Mutations in a minibinder designed against a Bacillales glycosyltransferase family 4 protein

Target sequence: MIGWSSCRMKGFQDFVRAMKLVSAKIPQAVFANLICTEKPLRLPGIPHKIHQPKTDRQMAHLYRSADVFVSTSWYEGFVLPVLEAMACKTAVVTTNSDGVLDFCHHGTSGFIVPPKRPRALASALLKVLRDRRLHRKLLVGAYHSALRHTKRQFEQDIVKTLEEIEQYHK

Starting binder sequence: SSGEFIEIIKELIELALALAKGDKKVEKKVKKQVKKAKKEYKKAKKESDDSEEDKKEIKFFKKLLKRMQRAVKYLFFYLRMQ

Modelled complex:
């Protein structure tokens, strides 16, 4: 089962092309859960379901039910779903969009592919779906990296706020 | 009211740190304190005038509020991972 979350149509076409290639190789083992908050998207010829989860619990359920989470963003700013999937112990195949490389490292905590490369994306998906050792390595590394990143961000925000309050009082 | 906002933020930090150390009893208090900070920010903004001093202060309060909202979001995210 493959999860995908994107609000951008350009990245979605790369996903569609990659899924057609993956489905050709493992036709009855592919089901896509599409998480979209904008336009309804379609994945013709591939079994799929479209979700608009409204709670953190619903989102976590979708991430954990997936064998791989895929992000195909061409542009910056779509890093939180990648981090959320990693935190749910879901193996990630993602483009190297802005900010993702701060917590997702190729071969240890995720599988990084260039954007706009459907054949590379399909090859990555097949590798991760077919190699149980790689799949487990990636999901374990993803979880630990997500833990470290979220803890670090919380601590940095606290320290910065305390420093600024102290300067405000002079 | 500006002194009240800063004290509400200080209390939020103490509650957030206690929650981060494992005091689960304060979880609801953290959520309530965030709401309290939002209300006090709006009150301070409404009471401010058009002076440069007041504009600068309200901008600072908005920055603190947004950062603390983000910090609490990361905290709850981290706790759900545990």
């Amino acid at each position: 089962m493959i999860g995908w979350s994107s609000c951008r149509m350009k990245g979605f076409q790369d996903f569609v092309r990659a899924m057609k290639l993956v489905s050709a190789k493992i036709p009855q083992a592919v089901f896509a859960n599409l998480i979209c908050t904008e336009k309804p998207l379609r994945l013709p010829g591939i079994p799929h379901k479209i979700h608009q989860p409204k709670t953190d619990r619903q989102m976590a359920h979708l991430y954990r039910s997936a064998d791989v989470f895929v992000s195909t963003s061409w542009y910056e700013g779509f890093v939180l779903p990648v981090l959320e999937a990693m935190a749910c112990k879901t193996a990630v195949v993602t483009t190297n969009s802005d900010g993702v490389l701060d917590f997702c490292h190729h071969g240890t905590s995720g599988f990084i592919v260039p954007p706009k490369r459907p054949r590379a994306l399909a090859s990555a998906l097949l590798k991760v779906l077919r190699d149980r050792r790689l799949h487990r390595k990636l999901l374990v590394g993803a979880y630990h990296s997500a833990l470290r990143h979220t803890k670090r961000q919380f601590e940095q925000d606290i320290v910065k706020t305390l420093e600024e309050i102290e300067q405000y009082h002079k | 009211s500006s002194g009240e906002f800063i004290e509400i933020i200080k209390e939020l930090i103490e509650l957030a740190l206690a929650l981060a150390k494992g005091d689960k009893k304060v979880e609801k208090k953290v959520k309530k304190q965030v709401k309290k900070a939002k209300k006090e920010y709006k009150k301070a903004k409404k009471e401010s005038d058009d002076s440069e001093e007041d504009k600068k202060e309200i901008k600072f309060f908005k920055k603190l509020l947004k950062r603390m909202q983000r910090a609490v979001k990361y905290l709850f995210f981290y706790l759900r991972m545990q």

All structures and binding changes described here were computed predictions, not measurements.

The first candidate carried K39R+E57D+K63R. Binder K39 had no stable target contact, E57 hydrogen-bonded to target Y168, and K63 formed a salt bridge with target E164. Next to the starting design, the variant was predicted to bind equally well. D57 and R63 preserved both interactions, as their unchanged charges might suggest, and D57 also paired with target K170. The starting design remained the parent sequence, which was replaced only when a candidate improved on it.

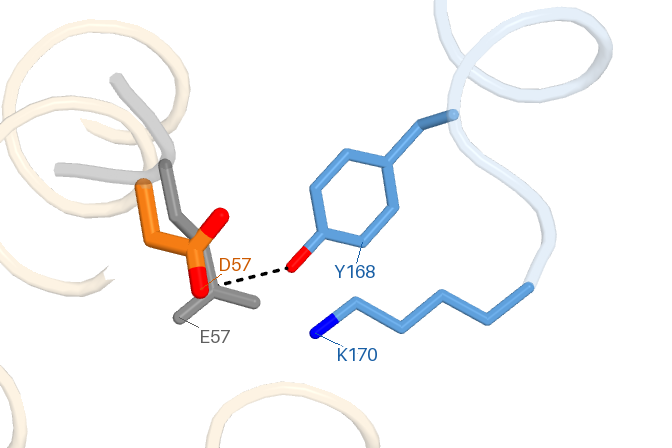
E57D beside target Y168 and K170, with the old side chain in gray, the new one in orange and target residues in blue. Throughout, dashed lines are the polar contacts of just the one model drawn; the text counts only contacts that most of the models share.

In I13Q+E57D+R67K, the original I13 lay against target I158, T161 and L162, R67 touched target D157 and K160 and paired with E164, and E57 bonded to target Y168. The combination appeared detrimental to predicted binding. Q13 hydrogen-bonded to the target I158 backbone but left T161, while K67 kept the salt bridge. Since E57D had been tolerated, a polar amide in a largely hydrophobic patch was a plausible cause, although R67K could have contributed.

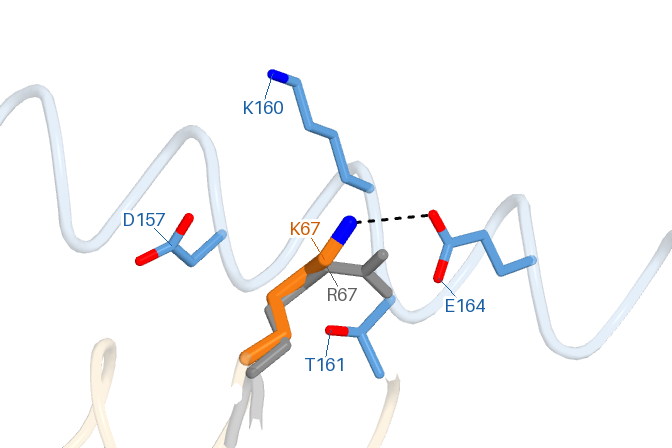
R67K with target D157, K160, T161 and E164.

F60L+K63A+R70K altered F60, which rested on target E164 and Y168, and K63 and R70, which paired with target E164 and D157, respectively. Following these mutations, modelled binding was essentially unaltered. L60 kept the same neighbors, but both salt bridges disappeared, suggesting that they were dispensable.

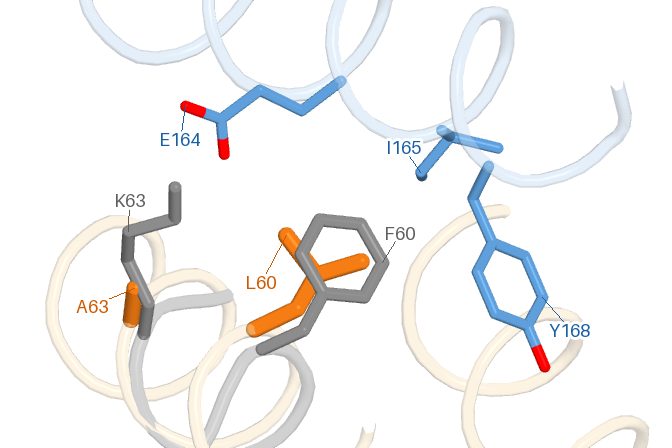
F60L and K63A near target E164, I165 and Y168.

I6V+I9D+I13M changed a hydrophobic stripe on the first helix, where I6 touched target I165 and Y168, I9 touched target I165, and I13 touched target I158, T161 and L162. In silico, affinity declined sharply relative to the parent sequence. No reliable bound arrangement emerged, so new contacts could not be assessed. Burying the charge of D9 may have been costly, but it was not tested alone.

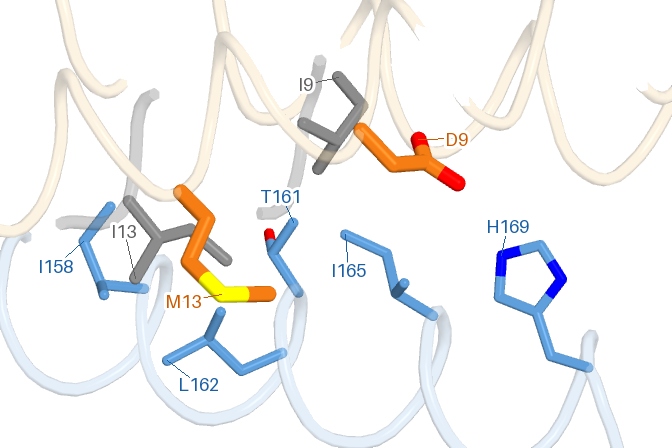
I13M and I9D with target I158, T161, L162, I165 and H169.

L17K+E57M+Y78W replaced the residues touching target F154 and I158 (L17), Y168 (E57), and L147 and K151 (Y78). The variant was predicted to bind as well as the parent sequence. W78 kept its partners and added target T150, K17 still reached target I158, and M57 lost the hydrogen bond. Position 78 apparently had room for a larger aromatic ring.

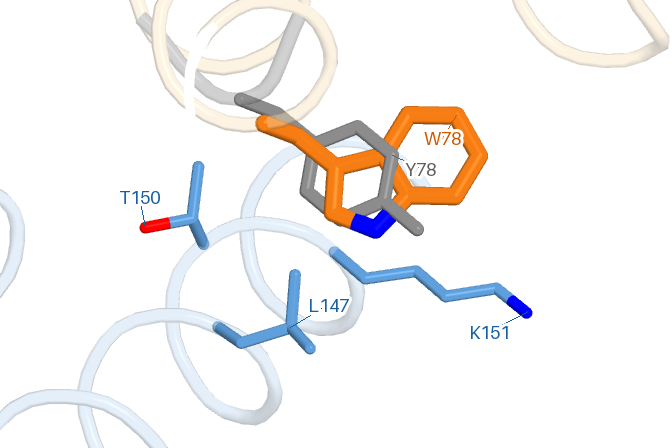
Y78W with target L147, T150 and K151.

K10L+F60L+F77A came next. K10 touched target I165 and hydrogen-bonded to H169, F60 lay on target E164 and Y168, and F77 covered target L83, E84, A87 and T150. These mutations appeared inconsequential for computed binding. L10 and L60 retained some packing, whereas A77 made no lasting contact, implying that the phenyl ring had offered little net benefit.

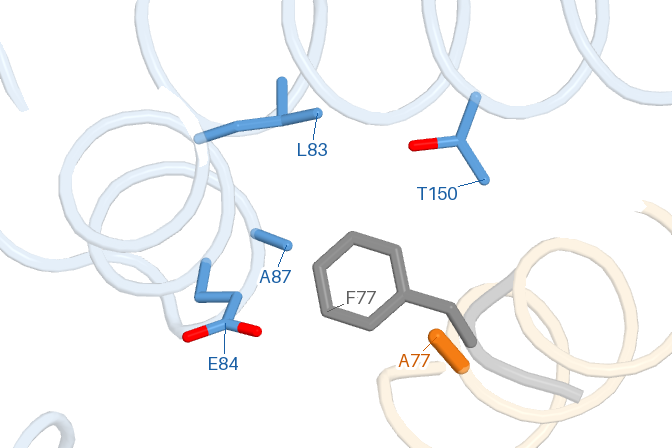
F77A with target L83, E84, A87 and T150.

S1G+I6L+F77I changed the noncontacting S1, I6 on target I165 and Y168, and F77 on target L83, E84, A87 and T150. Following these mutations, predicted binding was enhanced, and the candidate became the parent sequence. L6 retained only target Y168 and I77 only target E84 and T150, while binder L64 now reached target I165. The reshaped side chains may have let the helices settle better, but the contacts did not clearly explain the gain.

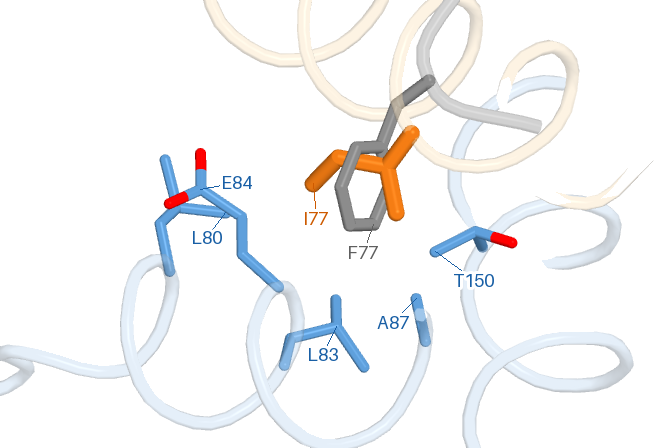
F77I with target L80, L83, E84, A87 and T150.

In K10L+Q69M+I77L, the original K10 touched target I165, Q69 had no stable partner, and I77 touched target E84 and T150. In silico, affinity was on par with the parent sequence. L10 stayed on target I165, M69 remained unengaged, and L77 added target L83 and A87. Either aliphatic isomer therefore seemed suitable at position 77.

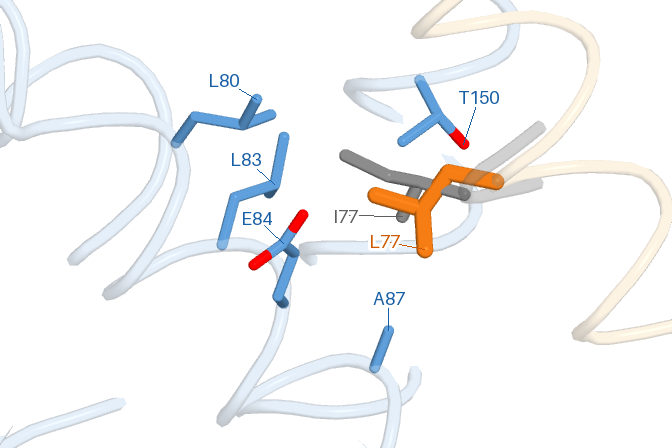
I77L with target L80, L83, E84, A87 and T150.

A71F+Y74W+I77V modified the third helix, where A71 touched target D157, Y74 lay among target L80, L83, T150, Q153 and F154, and I77 touched target E84 and T150. The variant was predicted to bind far worse than the parent sequence. F71 met target F154, W74 lost target Q153 and F154, and V77 moved to target D56. Contacts from binder A16, L17 and M68 also vanished, suggesting that the added bulk had displaced the binder.

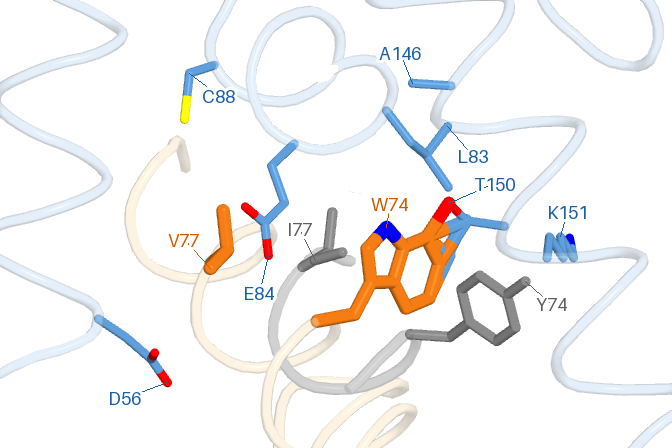
Y74W and I77V with target D56, L83, E84, C88, A146, T150 and K151.

I13L+M68V+K73R replaced I13 on target I158, T161 and L162, M68 on target I158 and T161, and K73, which touched target L80 and paired with E84. The set appeared neutral for predicted binding. V68 lost target I158 and R73 lost the salt bridge, but L13 kept all its partners, probably because leucine matched isoleucine in size and hydrophobicity.

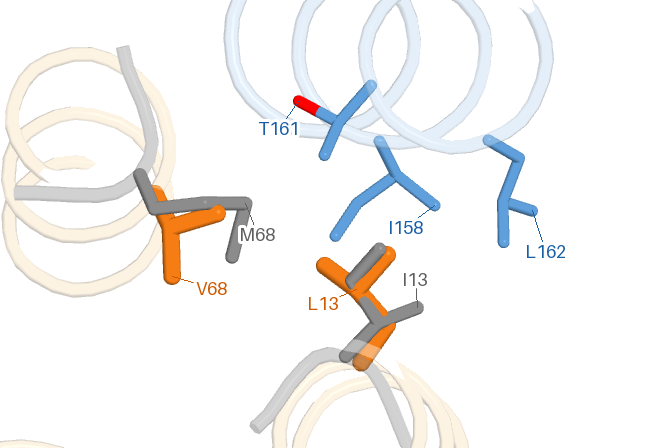
I13L and M68V with target I158, T161 and L162.

E57Q+K63E+F76L changed the hydrogen-bond partner of target Y168, a salt-bridge partner of target E164, and a residue that only grazed target D56, respectively. Modelled binding was essentially unchanged. Q57 kept the hydrogen bond without a charge, while E63 and L76 made no stable contact. Tolerance of charge reversal again suggested that K63 contributed little.

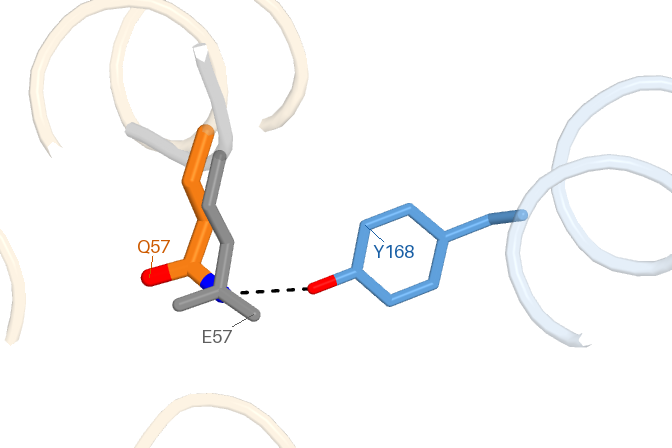
E57Q with target Y168.

In R67G+K73W+L75V, the original R67 spanned target D157, K160, T161 and E164, K73 engaged target L80 and E84, and L75 touched target F154. Computed affinity declined relative to the parent sequence. W73 and V75 stayed on target L80 and F154, respectively, but G67 made only glancing contact. Glycine removed a long side chain and tends to destabilize helices, which offered a likely but unisolated cause.

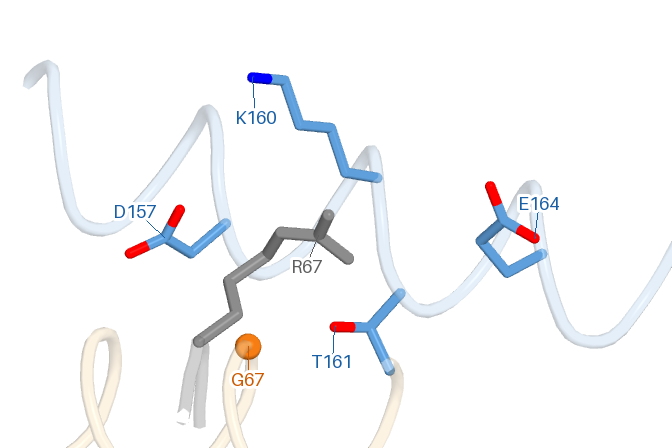
R67G with target D157, K160, T161 and E164.

A16H+L75V+I77D altered A16 and L75, both on target F154, and I77, on target E84 and T150. Next to the parent sequence, the variant was predicted to bind much worse. H16 and V75 still touched target F154, but D77 lost its packing and approached target D56. Because alanine had been tolerated there, repulsion between the carboxylates seemed a likelier cause than lost packing, though the other mutations could have contributed.

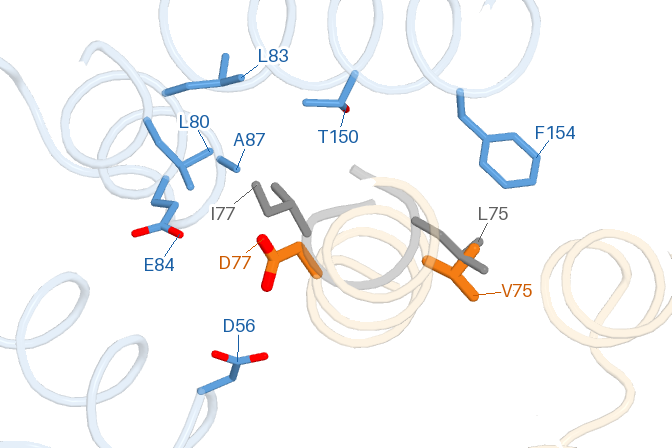
I77D and L75V with target D56, L80, L83, E84, A87, T150 and F154.

L6A+I13M+L64F replaced L6 on target Y168, I13 on target I158, T161 and L162, and L64 on target I165. The combination appeared harmful to predicted binding. A6 lost contact, M13 kept its partners, and F64 shifted to target T161. Binder K10, A16 and L17 also lost packing, suggesting that the first helix sat less snugly.

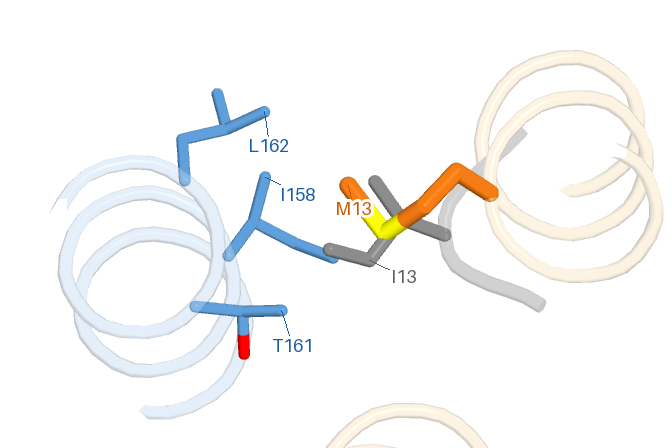
I13M with target I158, T161 and L162.

R67Y+Y74I+R80I changed R67, spanning target D157, K160, T161 and E164, Y74, among target L80, L83, T150, Q153 and F154, and R80, paired with target D56. Following these mutations, modelled binding stayed about the same. Y67 lay on target K160 and E164, I74 on target F78, T150, Q153 and F154, and I80 on target A60. Nonpolar packing apparently compensated for the lost salt bridges.

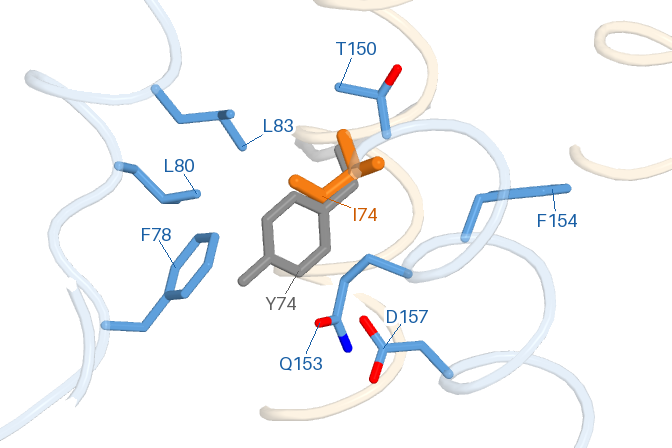
Y74I with target F78, L80, L83, T150, Q153, F154 and D157.

In S2A+A20R+M81A, the original S2 had no stable contact, A20 touched target F154, and M81 lay against target A87, Y143, A146 and L147, with a backbone hydrogen bond to Y143. In silico, affinity improved, and this candidate became the parent sequence. R20 kept target F154 and formed a salt bridge with target E155, despite the nearby positive charge of target K151. A81 retained the backbone bond and packing on target A87 and L147, and A2 brushed target Y168. The new ion pair was a plausible source of the gain, although no mutation was isolated.

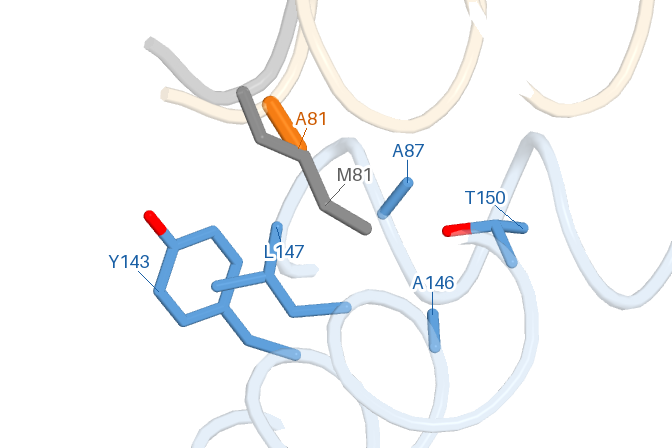
M81A with target A87, Y143, A146, L147 and T150.

L6E+I77Y+Y78Q replaced L6 on target Y168, I77 on target E84 and T150, and Y78 on target L147 and K151. The variant was predicted to bind far worse than the parent sequence. E6 hydrogen-bonded to target H169, Y77 to target E84, and Q78 to target T150 and the L147 backbone. These bonds probably failed to repay the loss of hydrophobic packing and the cost of removing water from polar groups.

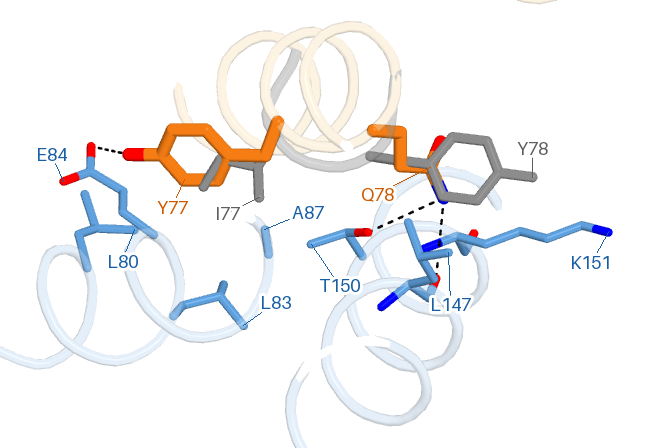
I77Y and Y78Q with target L80, L83, E84, A87, L147, T150 and K151.

The best design overall carried S1G+S2A+I6L+A20R+I77's parent mutation F77I+M81A and was predicted to bind far better than the starting design.

Final binder sequence: GAGEFLEIIKELIELALALRKGDKKVEKKVKKQVKKAKKEYKKAKKESDDSEEDKKEIKFFKKLLKRMQRAVKYLFIYLRAQ

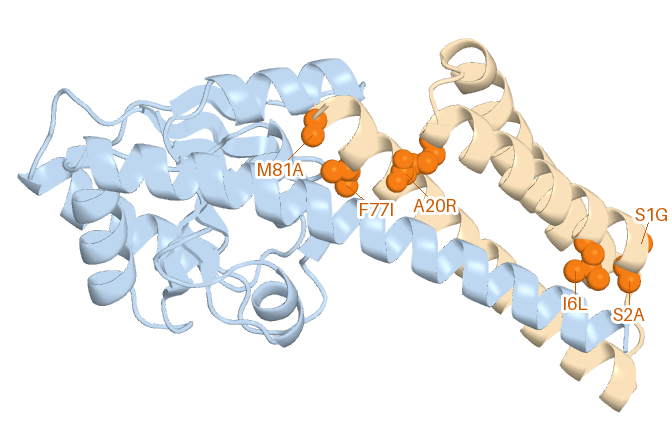
The final complex, with the target in pale blue, the binder in pale orange and side chains that differ from the start as orange spheres.

Taken together, the predictions favored hydrophobic coverage of the target helix running from L147 to Y168, although every preference was inferred from combined mutations. On the binder's first helix, they favored leucine at 6, isoleucine at 9, isoleucine or leucine at 13, and arginine at 20 within reach of target E155. On the third helix, they favored a long or aromatic side chain at 67, alanine at 71, tyrosine or isoleucine at 74, isoleucine or leucine at 77, and an aromatic ring at 78, with alanine sufficient at 81. The salt bridges from binder positions 63, 70, 73 and 80 appeared replaceable. Combinations to avoid included those with acidic residues at 6, 9 or 77, glutamine at 13 or 78, methionine at 13, glycine at 67, valine at 75, or added bulk at both 71 and 74.